Mutational analysis of a minibinder against limonene-1,2-epoxide hydrolase

The surface that the binder covered on limonene-1,2-epoxide hydrolase, from Mycobacteriaceae, consisted mainly of β-strands, with a helix at one side. It combined aliphatic side chains and a tryptophan with scattered charged residues and accessible backbone groups. The binder, a helical protein of 82 residues, met this surface chiefly through its first and third helices.

Target sequence: MLGDEGEWVAGPPPIPVTHCAQEAVGLLEGFRANYDLTTIDVELLHIGMSNNVICTERVDHLIDSTGRRFISLPIAGIMRLADKPEADAVEVAYWRDYWDMRDFLDLPTA

Starting binder sequence: HSIKEYFVLFLKLLIKIVEDLIKQVPNSEFAQKAKELAKESKEFIENNKDKEDFEFYKKLFELFEQLMFFIANLILDKIKQQ

Backbone model:
Amino acid sequence: MLGDEGEWVAGPPPIPVTHCAQEAVGLLEGFRANYDLTTIDVELLHIGMSNNVICTERVDHLIDSTGRRFISLPIAGIMRLADKPEADAVEVAYWRDYWDMRDFLDLPTA
Amino acid sequence: HSIKEYFVLFLKLLIKIVEDLIKQVPNSEFAQKAKELAKESKEFIENNKDKEDFEFYKKLFELFEQLMFFIANLILDKIKQQ
């Protein structure tokens, strides 16, 4: 299976850079456990592209099992795509999202 | 590849990954919505082959991020089967 080989950085330092899909899944496990995160709604505000680098500004609306948007998270992100010629495909070589962890400090815990 | 070709190829890869993961964790609470998203994504690519405007890329990225979300959660559920 072609994995999501990329870097995912959540929030400003000192939050460590994640280097694989399993680290990103670990962060999502917390969102599921603490906030009943079930789906997201993505509101893309801006997208810019230069060669194989994609830059975005968006709001991710996090949605629980009742359909409630319990947080709307403004995100700026950078993604770099790379060739994977052995699979005749492309992969995400780099993905970094910047958002403010303080957006979660005022949420009631589930 | 052009930027469009890169992004469309990557989206097709994500669709395939979702379809394979659904088979591995069919009882996941994310499986049905992931299946619907994969179908929507395939239809969007097929119906918009000639598009390259901002609204095309906006929708393409929205589908891309949603696919990534469901892939991550299906992987989490696969790990929990262990």

Structures and outcomes alike were computed rather than measured, with each effect judged by comparing modelled interfaces. Every trial was built on, and compared with, the best design up to that point, termed the reference.

The first trial, Y6S/E29Y, gave a predicted gain in binding and became the reference. In the binder's first helix, Ser6 kept the tyrosine's contact with target Val90 but lost its hydrogen bond to target Asp83. In the following loop, Tyr29 lay against target Thr38, whereas the glutamate had formed a salt bridge with target Arg32. Binder Met68 also reached target Met1. Neither mutation could be credited separately.

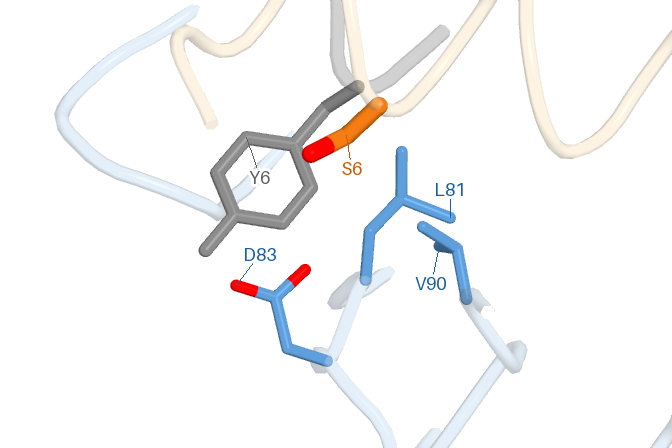
Y6S beside target Leu81, Asp83 and Val90, with the old side chain in gray, the new one in orange and target residues in blue. Here and below, any dashes link polar atoms that lie close in one sampled model; the text counts only contacts that most of the models share.

F7H/F69Y, the second trial, was predicted to diminish binding greatly and was discarded. Binder Phe7 had rested on target Ile54, Met79 and Leu81, and Phe69, in the third helix, along target Leu37 to Ile40. The variant could not be placed reliably, so its contacts were unknown. More polar rings may have been costly to bury at either site.

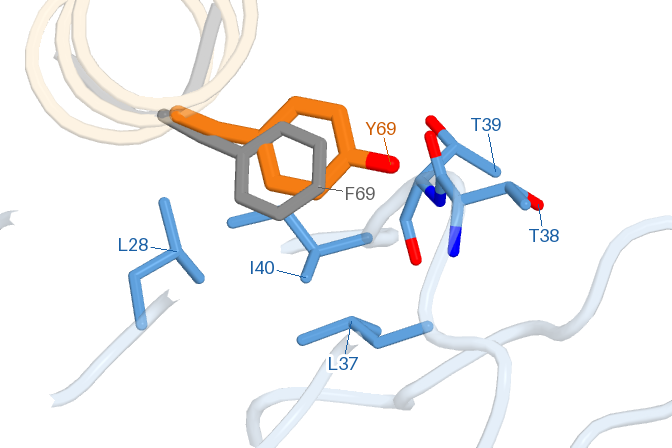
F69Y, superimposed on the earlier design's pose, with target Leu28 and Leu37 to Ile40.

In the third trial, L13F/E62L left predicted affinity essentially unchanged and was not retained. Binder Leu13 had only grazed target Val90, and phenylalanine found no lasting partner. In the third helix, Leu62 still met target Val42 but lacked the glutamate's packing and backbone hydrogen bond with target Leu44, suggesting that these interactions were dispensable.

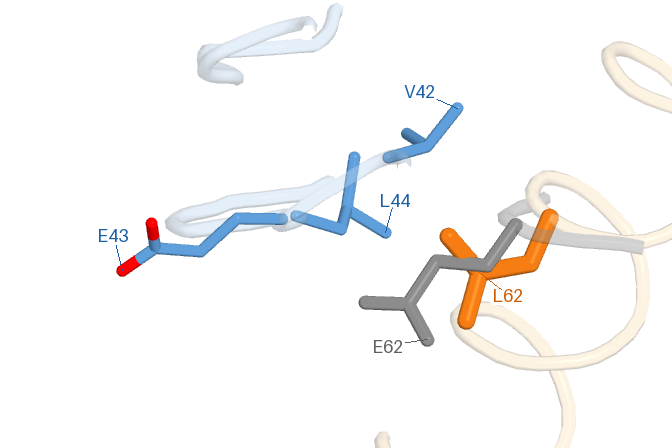
E62L with target Val42, Glu43 and Leu44.

The fourth trial introduced I3T/D77Q, with a large predicted loss, and the reference stood. Near the binder's N-terminus, Ile3 had contacted target Met49, Asn52 and Ile54; threonine bonded to the Asn52 backbone but no longer reached Ile54. Late in the third helix, Gln77 gave up the aspartate's salt bridge to target Arg32. Reduced hydrophobic packing, the missing charge pair or both could have been responsible.

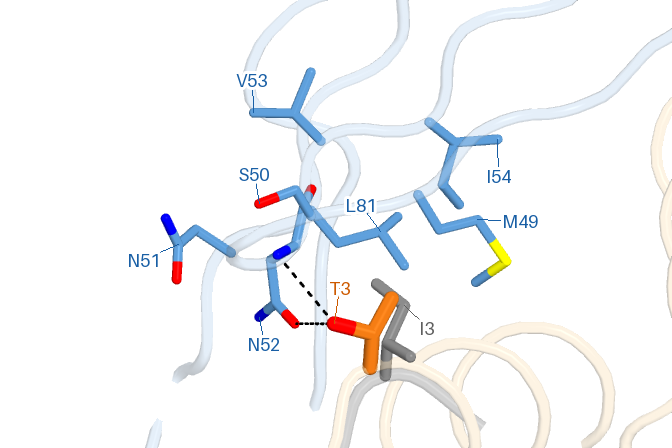
I3T among target Met49, Asn52, Ile54 and Leu81.

The fifth trial, E62K alone, was expected to enhance affinity and was carried forward. Binder Lys62 left target Leu44 to form a salt bridge with target Asp41 and a hydrogen bond to the adjacent Val42 backbone. Elsewhere, binder Ser6 gained a hydrogen bond to target Asp83. Because the earlier variant containing Leu62 had been neutral, the benefit probably came from supplying a complementary charge more than from removing the acid.

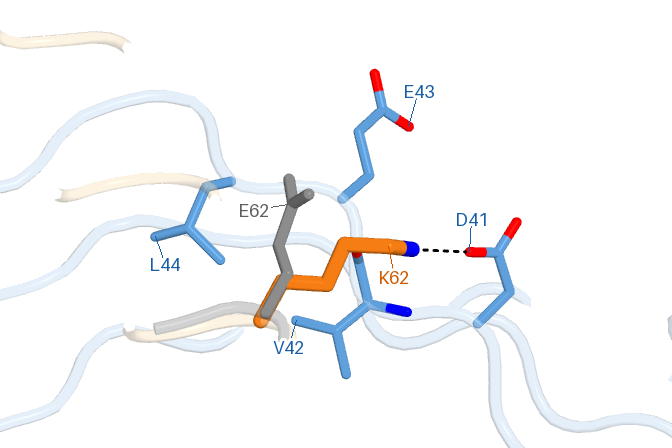
E62K alongside target Asp41, Val42, Glu43 and Leu44.

F30Y, in the sixth trial, was expected to reduce affinity and was set aside. Phe30, in the binder's second helix, had lain against target Arg32 and Thr38. Tyrosine added a hydrogen bond to the Thr38 backbone but lost Arg32, while binder Lys62 and Gln66 lost their bonds to the target Val42 backbone. The new bond apparently did not repay these changes.

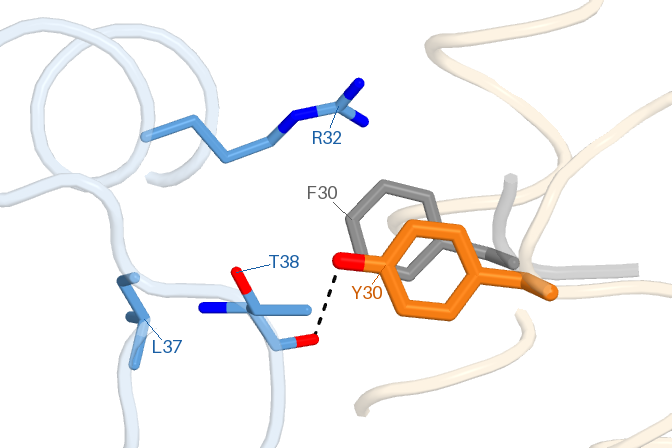
F30Y near target Arg32, Leu37 and Thr38.

The seventh trial combined F7V/L13M/E65L/F69L and was rejected with a large predicted loss. Binder Val7 scarcely reached the hydrophobic patch that phenylalanine had covered, and Met13 remained peripheral. In the third helix, Leu69 lost target Leu37 and Ile40, while Leu65 exchanged a salt bridge with target Arg58 for added packing against target Ile40 and Trp95. Shrinking both phenylalanines was a plausible cause, although no mutation was isolated.

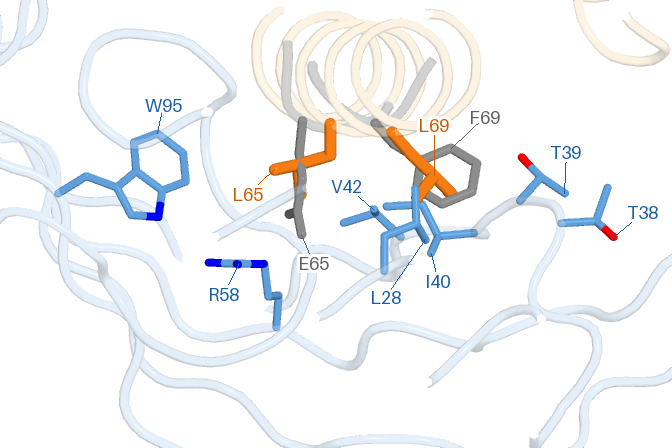
E65L and F69L with target Leu28, Thr38, Ile40, Val42, Arg58 and Trp95.

For the eighth trial, F7S/Y57I/F61L/F64M, binding was predicted to diminish, and the reference was kept. Binder Ser7 and Ile57 made only marginal contact, the latter replacing a tyrosine that had covered target Ile47 and Met49. Binder Leu61 retained target Ile47 and Ile54 but lost Leu44, Thr56, Arg58 and Met79, and binder Met64 kept target Met79 without Val92 or Trp95. Collectively, the aromatic rings seemed to cover the strands better than their smaller replacements.

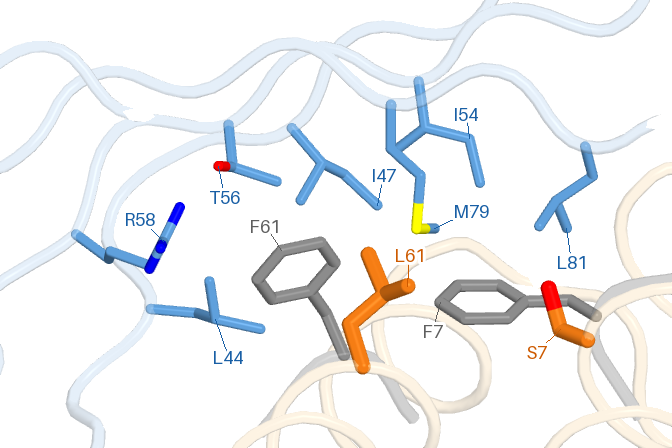
F61L and F7S with target Ile47, Ile54, Thr56, Met79 and Leu81.

S6Y/F61Y/K62E/E65I, the ninth trial, was expected to reduce affinity sharply and was dropped. The reversions at binder positions 6 and 62 removed the hydrogen bond to target Asp83 and the salt bridge to target Asp41. Binder Tyr61 bonded to target Arg58 but left Ile47 and Ile54, while binder Ile65 met target Val42 and Trp95 without pairing with Arg58. Undoing E62K probably contributed, given its effect alone; the share of the other mutations was unresolved.

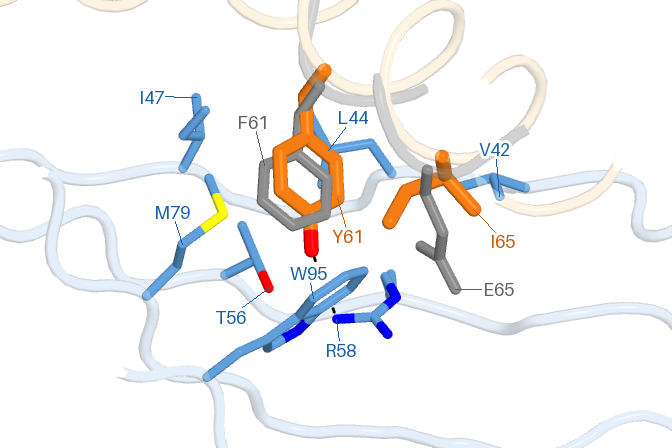
F61Y and E65I beside target Val42, Thr56, Arg58, Met79 and Trp95.

The tenth trial tested L13Q, which made no appreciable difference to predicted binding and was not adopted. Unlike the peripheral leucine, binder Gln13 settled against target Ala89 and Val90 and hydrogen-bonded to the Val90 backbone. Losses elsewhere, including the bond from binder Lys62 to target Val42, may have offset this.

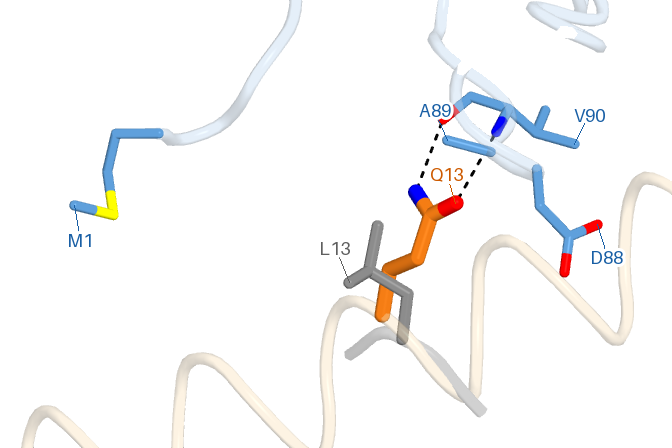
L13Q near target Met1, Asp88, Ala89 and Val90.

In the eleventh trial, S6K/L13Q/E65I/N73M was predicted to boost binding, and all four mutations entered the reference. Binder Lys6 replaced the serine's hydrogen bond to target Asp83 with a salt bridge and reached Leu81, while binder Gln13 again bonded to the target Val90 backbone. Binder Glu65 had paired with target Arg58 but also lay near the acidic Asp60 and Asp97; isoleucine instead nestled against target Ile40, Val42 and Trp95. Binder Met73 traded a hydrogen bond to target Arg32 for packing against Leu28 and Arg32. Better charge matching and nonpolar coverage offered a likely explanation, but credit belonged to the set: L13Q had been neutral alone, and E65I had also appeared in a much poorer variant.

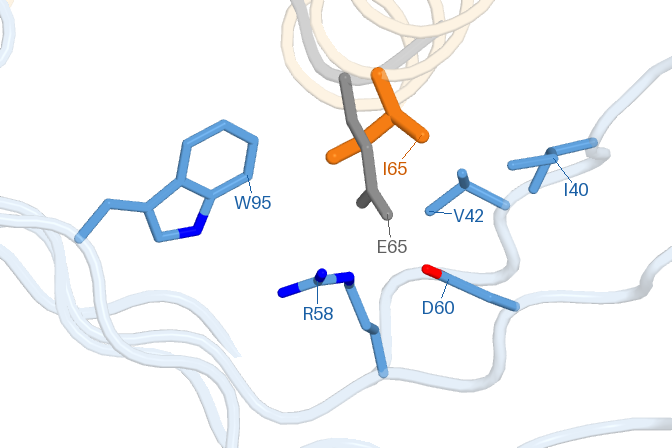
E65I among target Ile40, Val42, Arg58, Asp60 and Trp95.

Q66M, the twelfth trial, brought a predicted loss and was not kept. Gln66, in the binder's third helix, had hydrogen-bonded to the backbone of target Ile40, whereas methionine merely brushed that residue. An accessible backbone group would be expected to suit an amide better than a nonpolar side chain of similar length.

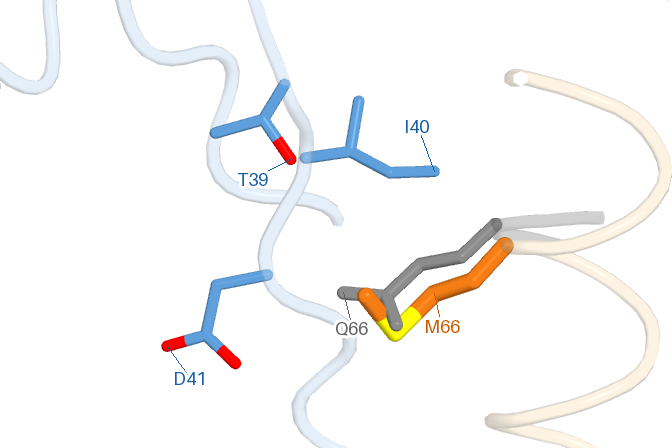
Q66M beside target Thr39, Ile40 and Asp41.

The thirteenth trial, F61T/F64V, was predicted to diminish binding, leaving the reference in place. Binder Phe61 had covered target Thr56 and Arg58, but threonine touched only target Leu44. Binder Phe64 had reached target Met79 and Trp95, and valine made no persistent contact. These short, β-branched residues probably failed to span the gap, and they are also generally less favorable in helices.

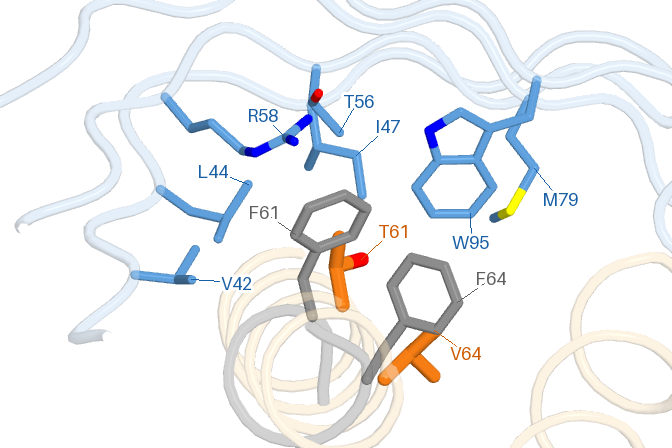
F61T and F64V with target Leu44, Thr56, Arg58, Met79 and Trp95.

With H1Y/I3T/F54M/M73F, the fourteenth trial produced a predicted loss, and none was retained. Binder position 1 contributed little before or after. Binder Thr3 again bonded to the target Asn52 backbone while losing Ile54, and here Leu81 too. Binder Met54 kept target Ile47 but lost Leu44 and Leu45, whereas binder Phe73 extended onto target Leu37 and Thr38. Both variants containing I3T had thus fared poorly, suggesting a preference for a hydrophobic residue there without proving it.

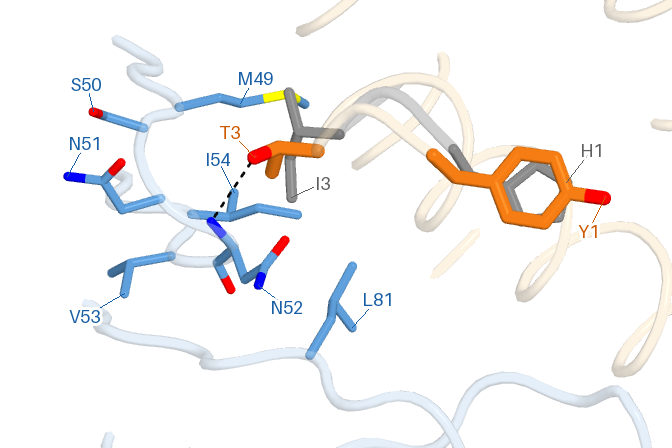
I3T and H1Y with target Met49, Asn52, Ile54 and Leu81.

F10L, in the fifteenth trial, was predicted to be roughly neutral, so the reference did not change. Phe10, in the binder's first helix, had contacted target Met1, Val90, Glu91 and Val92, of which leucine kept only Val92. The ring's wider reach apparently added little.

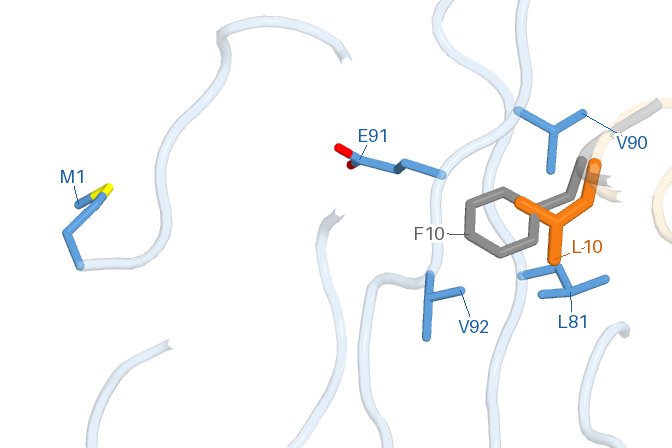
F10L near target Met1, Val90, Glu91 and Val92.

The sixteenth trial, I3M/K6S/F10L/F54Y, left expected affinity about level and was not carried forward. Binder Met3 preserved most of the isoleucine's contacts, including target Ile54, and binder Leu10 met target Leu81 and Val92. Binder Ser6 made a hydrogen bond to target Asp83 in place of the salt bridge, while binder Tyr54 bonded to target His46 and the backbone of Leu45 and Ile47. Opposing effects may have cancelled, or each may have been small.

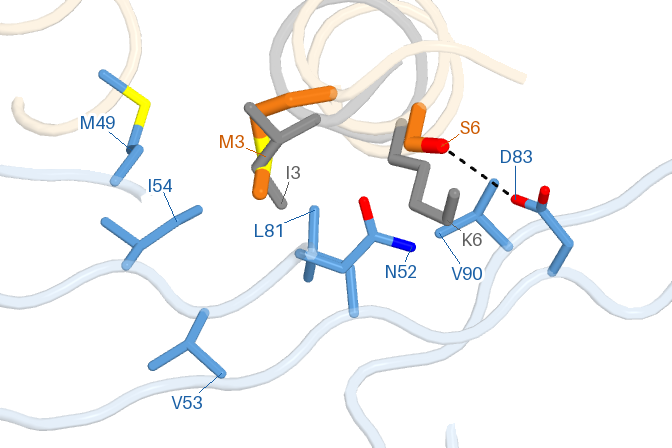
I3M and K6S with target Met49, Asn52, Ile54, Asp83 and Val90.

H1S/F10L, the seventeenth trial, was expected to enhance affinity and became the reference. Binder Ser1, like the histidine, only skimmed target Asp83, and binder Leu10 again retained just target Val92. Since F10L alone had been neutral on the same background, the difference pointed to H1S, by itself or together with Leu10. The contacts did not explain it.

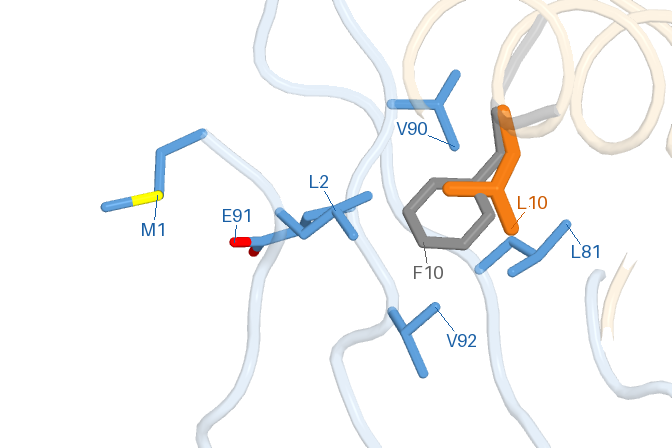
F10L beside target Met1, Leu2, Leu81 and Val90 to Val92.

In the eighteenth trial, Q13Y/Y57H resulted in a predicted loss and was discarded. Binder Tyr13 held no stable contact, forfeiting the glutamine's packing against target Ala89 and its bond to the Val90 backbone. Binder His57 still met target Ile47 and Met49, but presented a smaller, more polar ring to these nonpolar residues. Either change could have mattered.

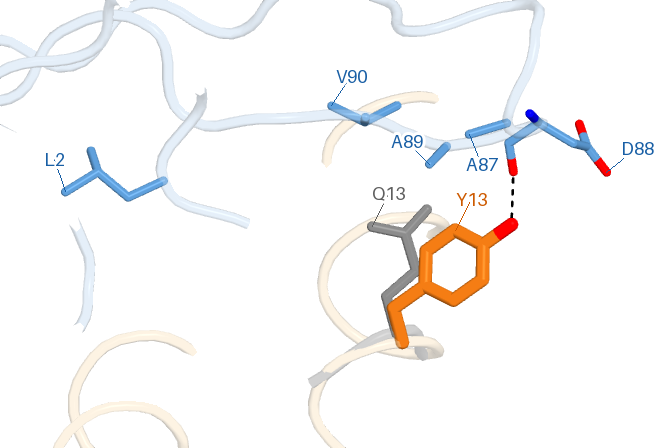
Q13Y with target Leu2 and Ala87 to Val90.

The nineteenth trial, F7A/F70L, was predicted to diminish binding and was not adopted. Binder Ala7 lost target Ile54 and Met79 and hardly reached Leu81. Binder Phe70 had been only marginally engaged with target Thr38 and Thr39, and leucine made no consistent contact. Removal of Phe7 was therefore the likelier cause, in keeping with every other variant that replaced it.

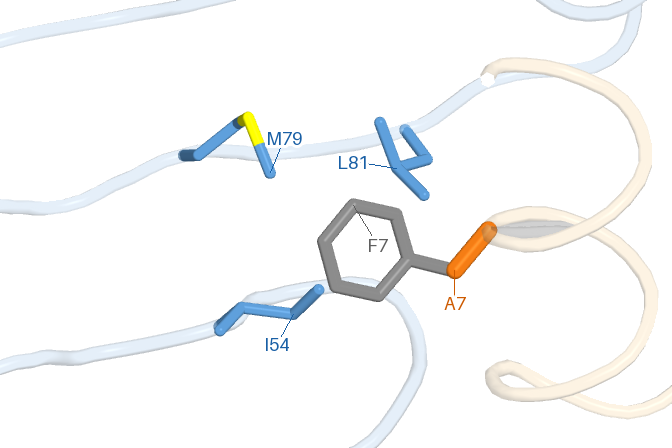
F7A facing target Ile54, Met79 and Leu81.

The best design overall was that of the seventeenth trial. It differed from the start by H1S/Y6K/F10L/L13Q/E29Y/E62K/E65I/N73M, with a large predicted gain in binding and a confidently modelled interface.

Final binder sequence: SSIKEKFVLLLKQLIKIVEDLIKQVPNSYFAQKAKELAKESKEFIENNKDKEDFEFYKKLFKLFIQLMFFIAMLILDKIKQQ

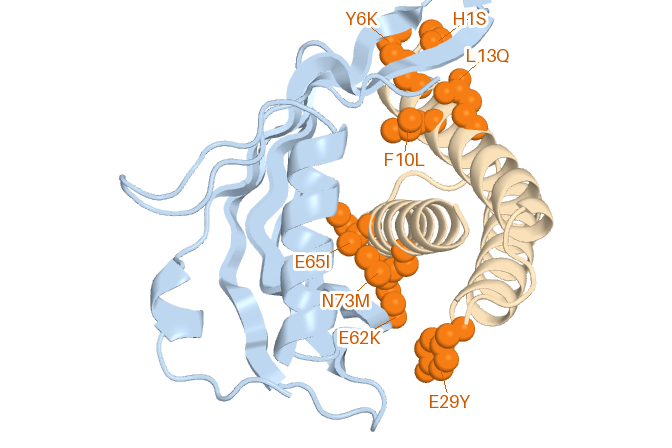
The final complex, with the target in pale blue, the binder in pale orange and side chains that differ from the start as orange spheres.

Taken together, the predictions favored a binder that laid large hydrophobic side chains across the target's strands. Binder Phe7 covered target Ile54, Met79 and Leu81; binder Phe61 and Phe64 spanned target Thr56, Arg58, Met79 and Trp95; and binder Phe69 followed target Leu37 to Ile40. Every variant replacing one of these rings, or binder Tyr57, showed a predicted loss, although each carried more than one mutation. Binder Ile3, Ile65 and Met73 extended this nonpolar face, and leucine sufficed at position 10.

Around that face, the predictions favored polar residues with specific partners. The clearest cases were binder Lys62, opposite target Asp41, and binder Gln66, at the target Ile40 backbone. Support for binder Lys6 with target Asp83, binder Asp77 with target Arg32, and binder Gln13 with the target Val90 backbone came only from combined mutations. The changes to avoid, according to the predictions, were shrinking the central rings or making them more polar, removing these matched polar groups, and accepting a new hydroxyl hydrogen bond at the expense of existing packing, as with Thr3 or Tyr30 in the binder.